Side-chain edits to a minibinder against an Actinomycetota ATP-binding protein

The site on this target, an ATP-binding protein from an Actinomycetota bacterium, posed a problem of mixed chemistry. Its largely helical surface placed acidic side chains, which are costly to take out of water, beside nonpolar ones, which favor burial. A binder had to accommodate both on one face.

Target sequence: MGSDIVLTVPAQSAYVTLARAATAAACAQADFPLDRLDDIRLAVDEACALVIADAPDGADLQVVLTVEGNHITIVVQGPSRRELPVATNTFAWTVLTALVDEVSTDVSDGSLSIRMQASGVESVAL

Starting sequence of the 64-residue helical minibinder: PLSPRERAEQAKRSYKEFRGLLAERYPALADDVEAIPALHELFDRGTPSEREFDEVMAEIRARR

Structure prediction before any mutation:
């Protein structure tokens, strides 16, 4: 079973660089190809931006990284006033679906989350 | 006609191009609290032209 890495930072764009760095390090330790690592890192940037946009002042952002073999799961979450998850018919969401293998969003108990999954080898159905 | 995955890949390539232009032309804005959401909004209206992109980013930079 993989290990969880939990990062908590202020929900401000200045601190996203820490989530980006932790993600890159986790992917590098799991020997992800560089192009894949770059895509996953950008996905973390975008997911953080989406959660931060709805975060109340003074809120924290939590990023949970779980690596098992050549697979990574990333959950970005933070407090939110939203009643519904982020819109999935947007350009930003379309880009997320291209950067990782699976992506979903949920709102529960005043918290917005974005969950992403990727393997080191892109799963492409022909 | 493009499949959903092909459309998503095209969107990714276009977005990465403009993120590259942002870093090249407006490096102080590459992670800016206003610039990234502004870029997303430009793309939500359709792929922006470089002129539309430069107009928005130049205005944000001028406020810095």
């Amino acid at each position: 079973m993989g290990s969880d890495i939990v990062l908590t930072v202020p929900a401000q764009s200045a601190y996203v660089t820490l989530a980006r760095a932790a993600t890159a390090a986790a992917c590098a330790q799991a020997d992800f190809p560089l192009d894949r690592l770059d895509d996953i890192r950008l996905a973390v940037d975008e997911a953080c931006a989406l959660v931060i946009a709805d975060a109340p002042d003074g809120a924290d952002l939590q990023v949970v990284l779980t690596v098992e073999g050549n697979h990574i799961t990333i959950v970005v979450q933070g407090p939110s006033r939203r009643e519904l998850p982020v819109a999935t018919n947007t350009f930003a969401w379309t880009v997320l679906t291209a950067l990782v293998d699976e992506v979903s969003t949920d709102v529960s108990d005043g918290s917005l989350s974005i969950r992403m999954q990727a393997s080191g080898v892109e799963s492409v159905a022909l | 006609p493009l499949s959903p995955r092909e459309r998503a890949e095209q969107a990714k390539r276009s977005y990465k191009e403009f993120r590259g232009l942002l870093a090249e032309r407006y490096p102080a804005l590459a992670d800016d609290v206003e610039a990234i959401p502004a870029l997303h909004e430009l793309f939500d209206r359709g792929t922006p032209s470089e002129r539309e992109f430069d107009e928005v980013m130049a205005e944000i930079r001028a406020r810095r």

All structures and effects on binding described here came from computation, and none was measured. In each round, edits chosen by a script were made to the best design so far, called the parent, and the variant was compared with it.

1. Binder Arg5 to Trp and Lys16 to Ile were made together in helix 1. Arg5 had no consistent contact, whereas Lys16 formed a salt bridge with target Asp39 and lay against target Leu42. Predicted affinity fell, and the starting design remained the parent. The variant could not be placed reliably on the target. Loss of the salt bridge was a plausible cause, although the edits were not separated.

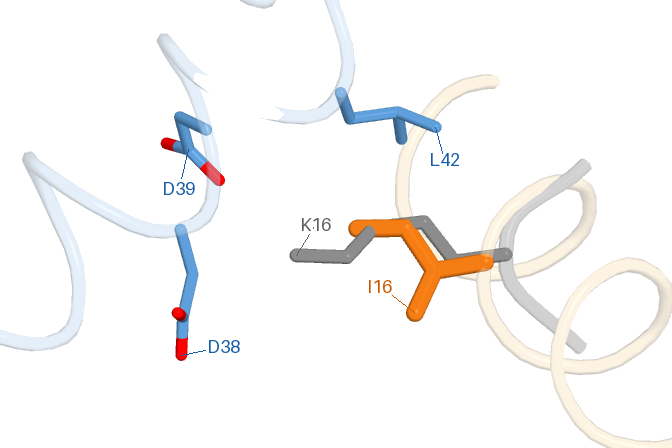
Binder Lys16 to Ile near target Asp38, Asp39 and Leu42, with the old side chain gray, the new one orange and target residues blue. These views use one predicted model apiece and draw its polar contacts as dashes; a bond that most other predictions lack is treated as absent in the text.

2. This round combined binder Lys12 to His and His40 to Gly. Lys12 paired with target Asp39 and rested on target Ala98 and Leu99, while His40, in helix 2, hydrogen-bonded to target Glu46. The variant was expected to be a far weaker binder and was dropped. No dependable binding geometry emerged, perhaps because the mostly neutral histidine replaced lysine poorly and glycine offered no side chain to bond with.

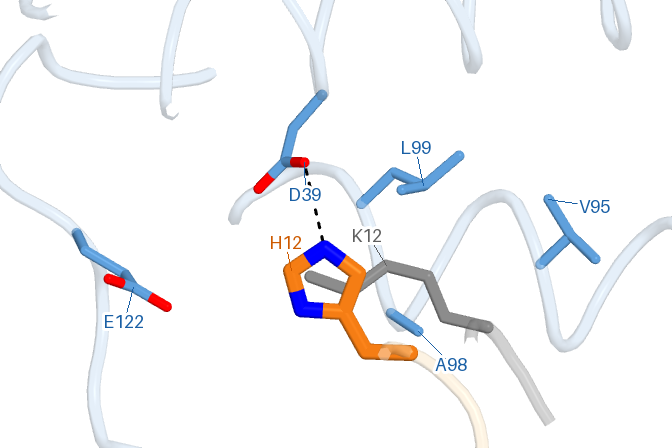
Binder Lys12 to His with target Asp39, Ala98, Leu99 and Glu122.

3. In helix 1, binder Glu9 to Asn accompanied Tyr15 to Ile. Glu9 sat near the like charge of target Glu122; Tyr15 hydrogen-bonded to target Glu46 and contacted target Phe91 and Val95. Predicted affinity was essentially unchanged, so the parent stayed. Binder Ile15 kept the Phe91 and Val95 contacts without the hydrogen bond, Asn9 grazed target Ala98, and binder Arg19 reached target Leu42. Relief of charge repulsion may have offset the lost bond.

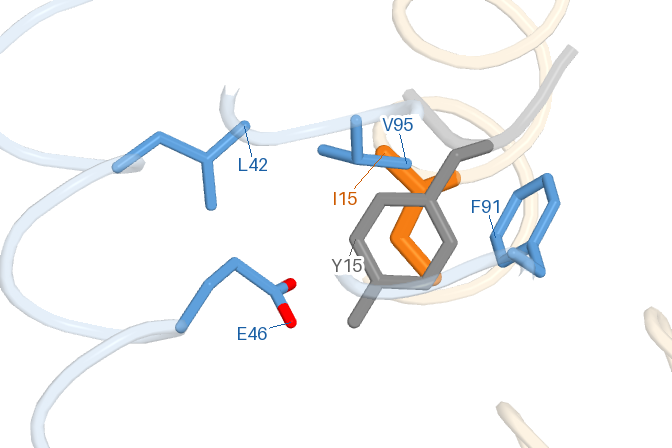
Binder Tyr15 to Ile with target Leu42, Glu46, Phe91 and Val95.

4. Binder Ala8 to Arg and Ala11 to Leu enlarged two side chains of helix 1. Ala8 only skimmed target Thr94, Thr97 and Ala98, and Ala11 met target Phe91. Predicted affinity rose, and both edits were carried forward. Arg8 lay against target Ala98, and Leu11 against target Phe91 and Thr94. Binder Arg19 and His40 also gained contact with target Leu42 and Phe91, respectively. The longer side chains probably covered nonpolar surface that alanine left open, though neither edit could be credited alone.

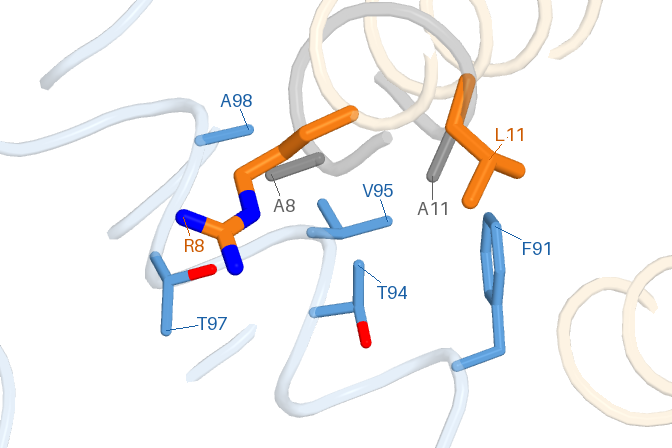
Binder Ala11 to Leu and Ala8 to Arg with target Phe91, Thr94 and Ala98.

5. Binder Asp31 to Tyr replaced a loop residue that formed a salt bridge with target Arg20. The variant was expected to bind about as well as the parent and was not adopted. Tyr31 hydrogen-bonded to target Arg20 and leaned against it and target Asp45, which apparently compensated for the missing charge pair.

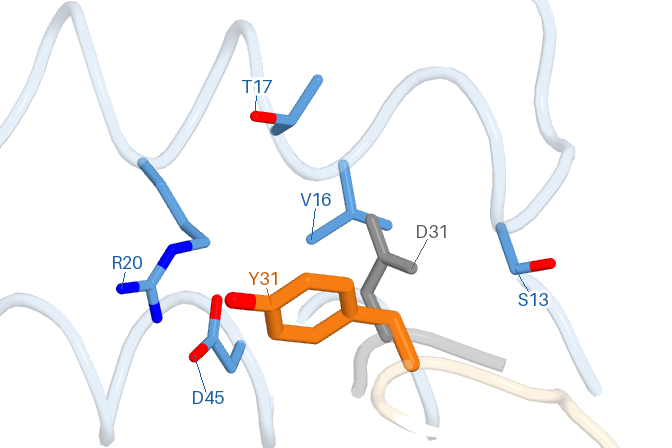
Binder Asp31 to Tyr with target Ser13, Val16, Arg20 and Asp45.

6. Binder Tyr15 to Ile was next made alone. In this parent the tyrosine lay among target Leu42, Glu46, Phe91 and Val95 and hydrogen-bonded to that glutamate. Predicted affinity fell, and tyrosine was retained. Ile15 held only target Val95, and binder Arg19 lost its salt bridge to target Glu46, although binder Lys16 and Val33 found new partners. The shorter side chain seemed unable to span the site. The contrast with round 3 could have reflected the different parent or the absence of the Glu9 edit.

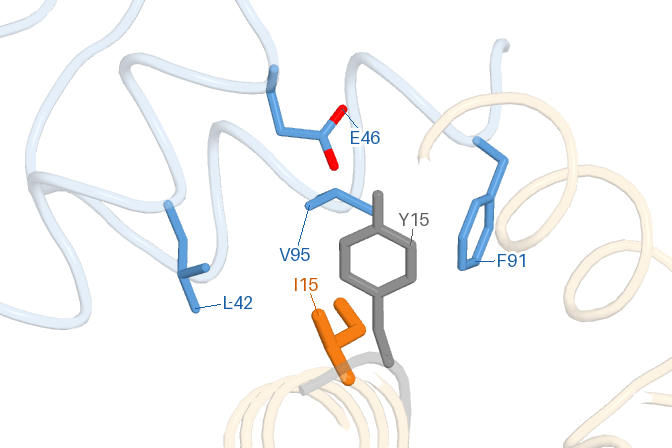
Binder Tyr15 to Ile beside target Leu42, Glu46, Phe91 and Val95.

7. Binder Asp44 to Glu lengthened a helix 2 residue that, in this parent, only brushed target Phe91. The result was expected to be a stronger binder and became the parent. Glu44 settled against Phe91, while binder Lys16 gained contact with target Leu99 and binder Val33 with target Ser13 and Ala49. With the charge unchanged, the reach of the extra methylene group was the likely benefit.

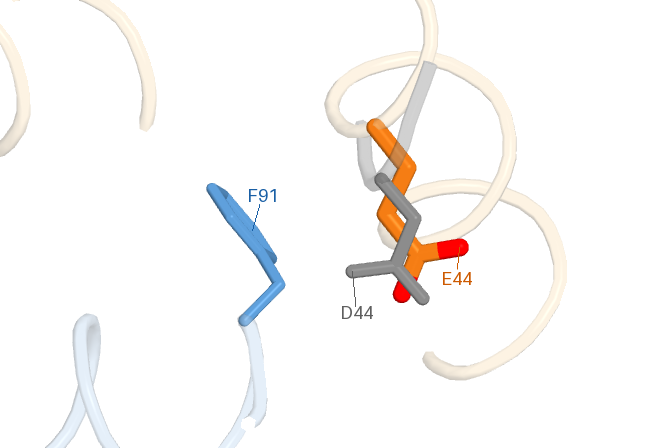
Binder Asp44 to Glu beside target Phe91.

8. Binder Lys12 to Leu altered a residue that bridged to target Asp39 and Glu122 while lying along target Ala98 and Leu99. A weaker binder was predicted, so lysine stayed. Leu12 preserved those nonpolar contacts but could form no salt bridge, and binder Lys16 left target Leu99. The position therefore appeared to need the positive charge as well as the hydrocarbon stem.

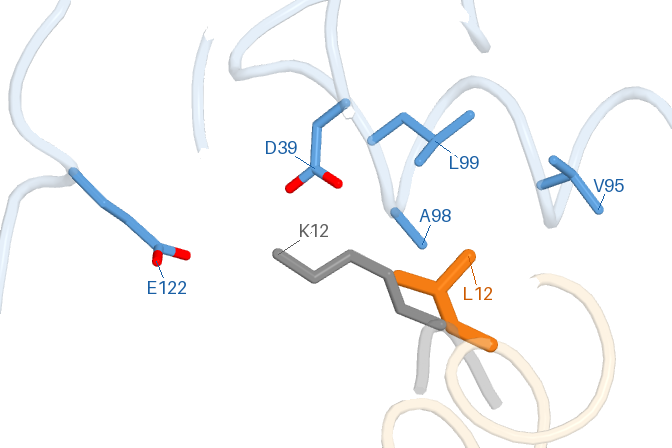
Binder Lys12 to Leu with target Asp39, Ala98, Leu99 and Glu122.

9. Helix 2 of the binder received Ile36 to Gly and His40 to Arg. Ile36 rested against target Asp45 and Glu46; His40 hydrogen-bonded to target Glu46 and touched target Phe91 and Ala92. Predicted affinity fell sharply, and neither edit was kept. Gly36 made no lasting contact, and Arg40 formed a salt bridge with Glu46 and stayed on Ala92 but left Phe91. Lost packing and the flexibility of glycine in a helix may have outweighed the new charge pair.

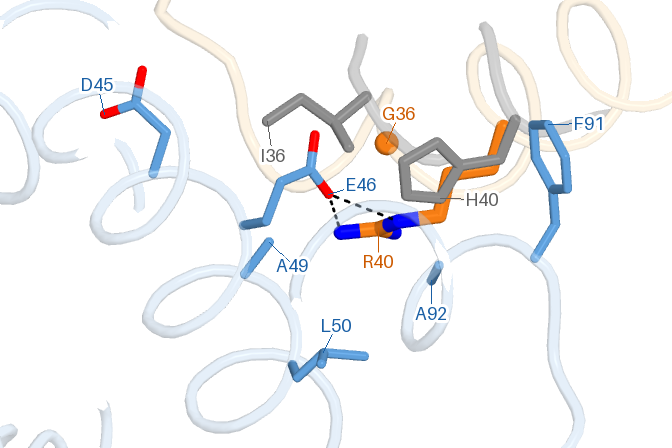
Binder His40 to Arg and Ile36 to Gly with target Asp45, Glu46, Phe91 and Ala92.

10. Binder Arg51 to Glu reversed a charge in helix 3, at a position without persistent target contact. The variant was expected to be a weaker binder and was set aside. Glu51 also stayed clear of the target, so contacts did not explain the result. Added negative charge may have been unfavorable against an acidic site.

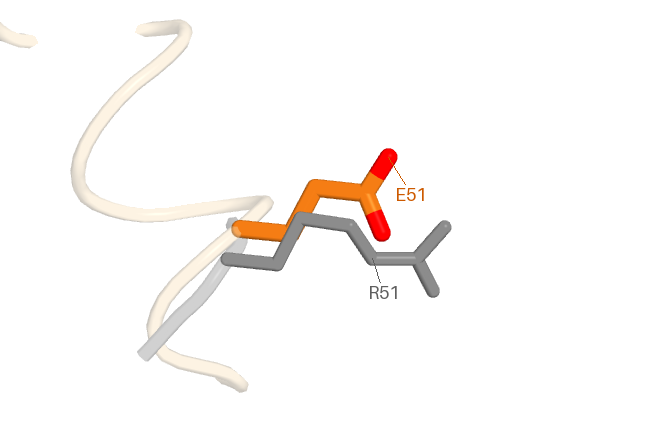
Binder Arg51 to Glu, with no target residue near enough to be drawn.

11. Binder Phe43 to Leu exchanged a helix 2 ring that lay against target Phe91. Predicted affinity held about level, and the parent was unchanged. Leu43 still met Phe91, while binder Tyr15 shifted from that ring to target Leu42 and Leu99, and binder Lys16 lost its Leu99 contact. Nonpolar bulk seemed sufficient here, whether aromatic or not.

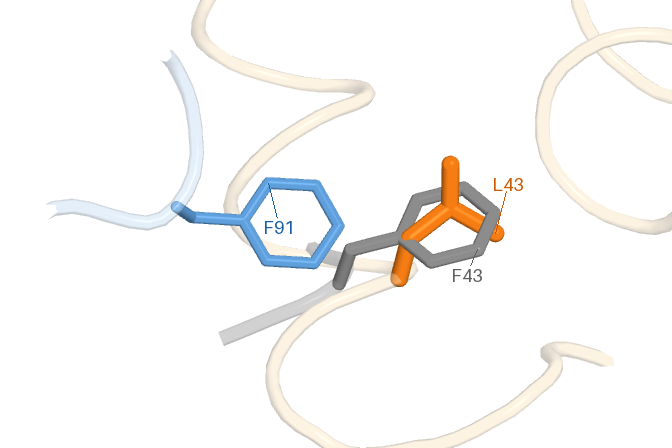
Binder Phe43 to Leu beside target Phe91.

12. Binder Pro37 to Leu changed a helix 2 residue that had no regular partner on the target. Predicted affinity rose, and the edit entered the parent. Leu37 only grazed target Leu50 and Ala53, but binder Val33 gained a backbone hydrogen bond to target Ser13 and contact with target Ile52 and Ala53. Binder Lys16 drew away from target Leu99. Removing proline's backbone constraint may have let the neighboring segment fit more closely.

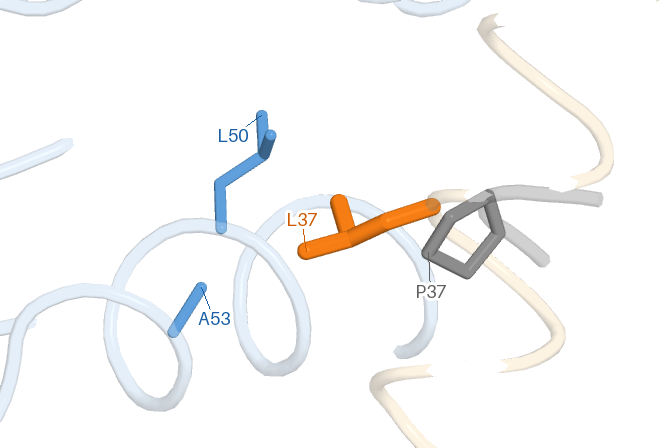
Binder Pro37 to Leu with target Leu50 and Ala53.

13. Binder Arg45 to Pro changed another helix 2 residue without a regular target partner. This variant was expected to be a much weaker binder and was discarded. Its position on the target was uncertain. Proline lacks the amide hydrogen used in helical bonding and may have distorted the segment that presented binder Phe43 and Glu44 to target Phe91.

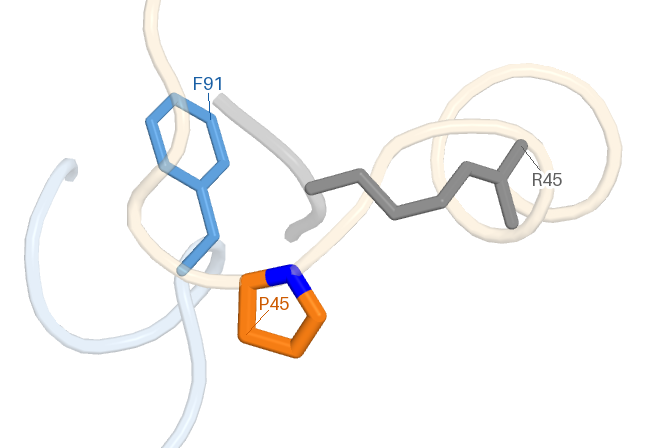
Binder Arg45 to Pro near target Phe91, with the variant superposed on the parent's pose.

14. Binder Asp32 to Glu, in the loop, was paired with Leu37 to Gln. Asp32 lightly touched target Ser13, as Leu37 did target Leu50 and Ala53. A stronger binder was predicted, and both edits were kept. Glu32 and Gln37 made only glancing contact with target Ser13 and Ala53, respectively. Binder Tyr15 gained target Leu42 and binder Asp31 gained target Val16, while binder Lys16 lost Leu42 and binder Val33 lost Ser13. A small repositioning may have helped, but the edited residues' own contacts offered no clear explanation.

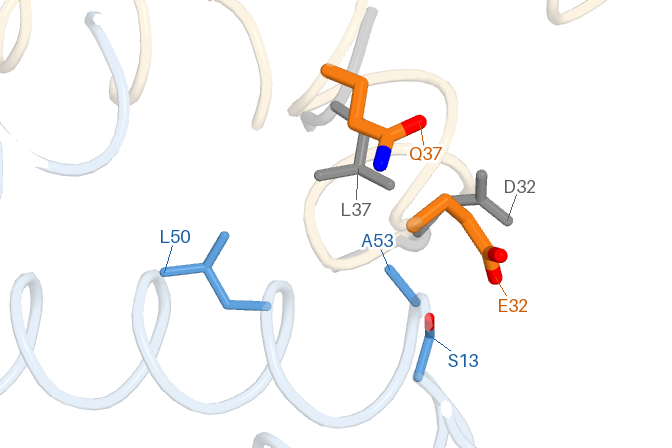
Binder Leu37 to Gln and Asp32 to Glu with target Ser13, Leu50 and Ala53.

15. Binder Lys16 to Tyr and Arg19 to Val were introduced in helix 1. Lys16 formed a salt bridge with target Asp39, and Arg19 formed one with target Glu46 while resting on target Leu42. Predicted affinity fell steeply, leaving the parent in place. No reliable complex was obtained. Depriving these target carboxylates of positive partners was the probable cause, although each edit's share was unknown.

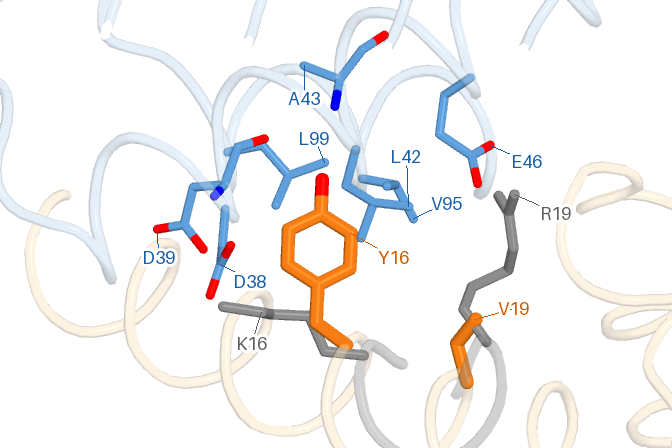
Binder Lys16 to Tyr and Arg19 to Val near target Asp39, Leu42 and Glu46, with the variant superposed on the parent's pose.

16. The binder loop received Asp31 to Tyr and Glu32 to Ile. Asp31 paired with target Arg20, made a backbone hydrogen bond to target Ser13, touched target Val16 and sat near the like charge of target Asp45. Glu32 brushed Ser13. The variant was expected to be a far weaker binder and was not retained. Ile32 took over the Ser13 and Val16 contacts, while Tyr31 merely skimmed Ser13 and did not engage Arg20. Because tyrosine had been tolerated in round 5, the cost may have come from Ile32, the combination or the altered parent.

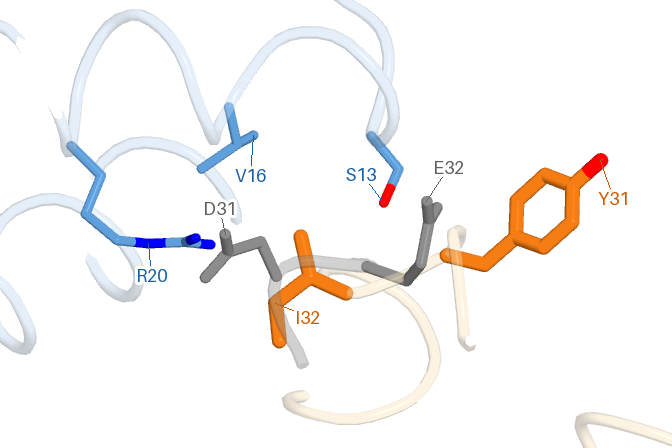
Binder Asp31 to Tyr and Glu32 to Ile near target Ser13, Val16 and Arg20, with the parent superposed on the variant's pose.

17. Binder Arg19 to Asp was made alone, at the residue that lay on target Leu42 and paired with target Glu46. A large fall in predicted affinity followed, and arginine stayed. The variant had no well-defined placement. A short carboxylate would presumably have been repelled by target Asp45 and Glu46, and a need for positive charge here also fitted round 15.

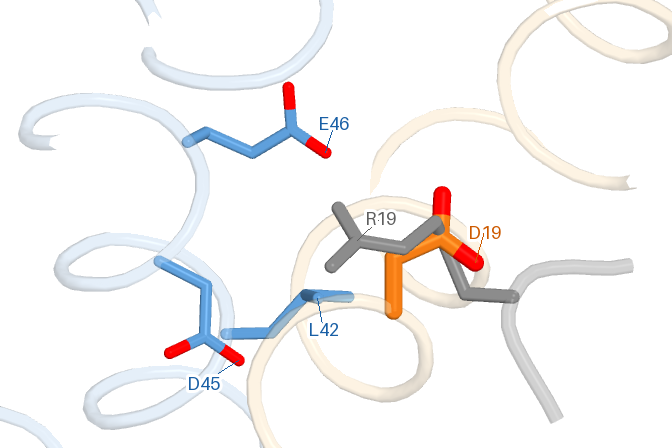
Binder Arg19 to Asp near target Leu42, Asp45 and Glu46, with the variant superposed on the parent's pose.

18. This round joined binder Leu11 to Lys with Asp31 to Gly. Leu11 contacted target Phe91, and Asp31 engaged target Ser13, Val16 and Arg20. Predicted affinity fell far below that of the parent, which was kept. Lys11 still reached Phe91, but Gly31 scarcely met Ser13 and Arg20, and binder Tyr15 lost target Leu42. A loosened loop without its salt bridge, a charge beside nonpolar surface, or both could have been responsible.

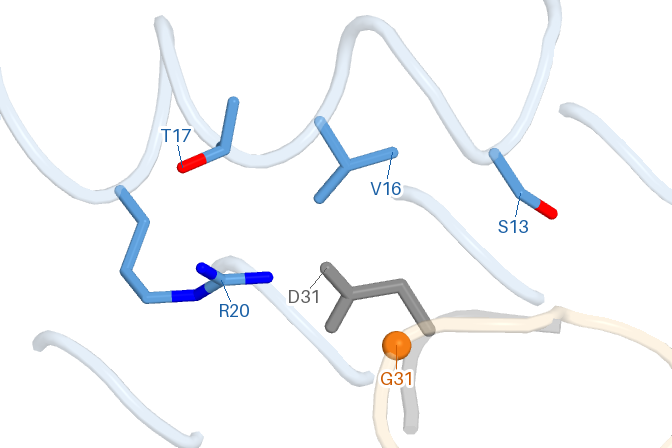
Binder Asp31 to Gly with target Ser13, Val16, Thr17 and Arg20.

19. Binder Glu32 to Pro was combined with Glu44 to Asp. Glu32 grazed target Ser13, and Glu44 lay against target Phe91. A much weaker binder was predicted, and neither edit was adopted. Asp44 hydrogen-bonded to the Phe91 backbone in place of packing, Pro32 only brushed target Ser13 and Arg20, and binder Asp31 lost its hold on target Ser13 and Val16. Undoing the round 7 edit probably contributed, and proline may also have reshaped the loop.

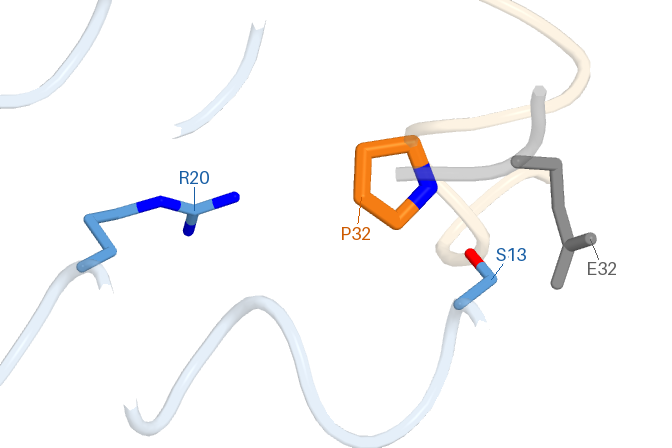
Binder Glu32 to Pro with target Ser13 and Arg20.

The best design overall came from round 14 and carried Ala8 to Arg, Ala11 to Leu, Asp32 to Glu, Pro37 to Gln and Asp44 to Glu. It was expected to be a far stronger binder than the starting design, and its interface was modelled with confidence.

Final sequence: PLSPRERREQLKRSYKEFRGLLAERYPALADEVEAIQALHELFERGTPSEREFDEVMAEIRARR

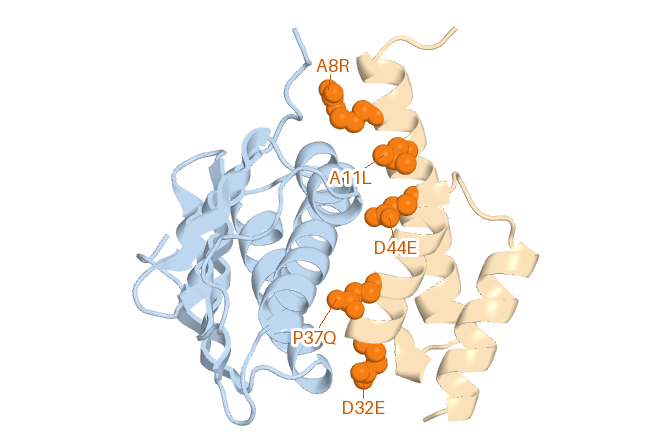
The whole final complex, with the target pale blue, the binder pale orange and the side chains that differ from the start as orange spheres.

Taken together, the predictions favored long, positively charged side chains along binder helix 1, facing the target's acids. Binder Lys12 paired with target Asp39 and Glu122, and binder Arg19 with target Glu46, and single edits supported both. Binder Lys16 and His40 also served target Asp39 and Glu46, respectively, but were tested only in combinations. Tyrosine suited binder position 15, where it joined a hydrogen bond to target Glu46 with broad nonpolar contact.

Around target Phe91 and Ala98, the predictions favored side chains long enough to pack: binder Arg8 and Leu11 as a pair, Phe or Leu at position 43, and Glu over Asp at position 44. Elsewhere on the binder they favored a residue at position 31 that engaged target Arg20, and Leu or Gln over Pro at position 37, with Val33 lying against target Ala49, Ile52 and Ala53. They disfavored removing or reversing the binder's positive charges, even at position 51 away from the interface. Every variant that introduced glycine or proline into the binder's contact loop or helix 2 was also predicted to bind far more weakly, although only Arg45 to Pro was tested alone.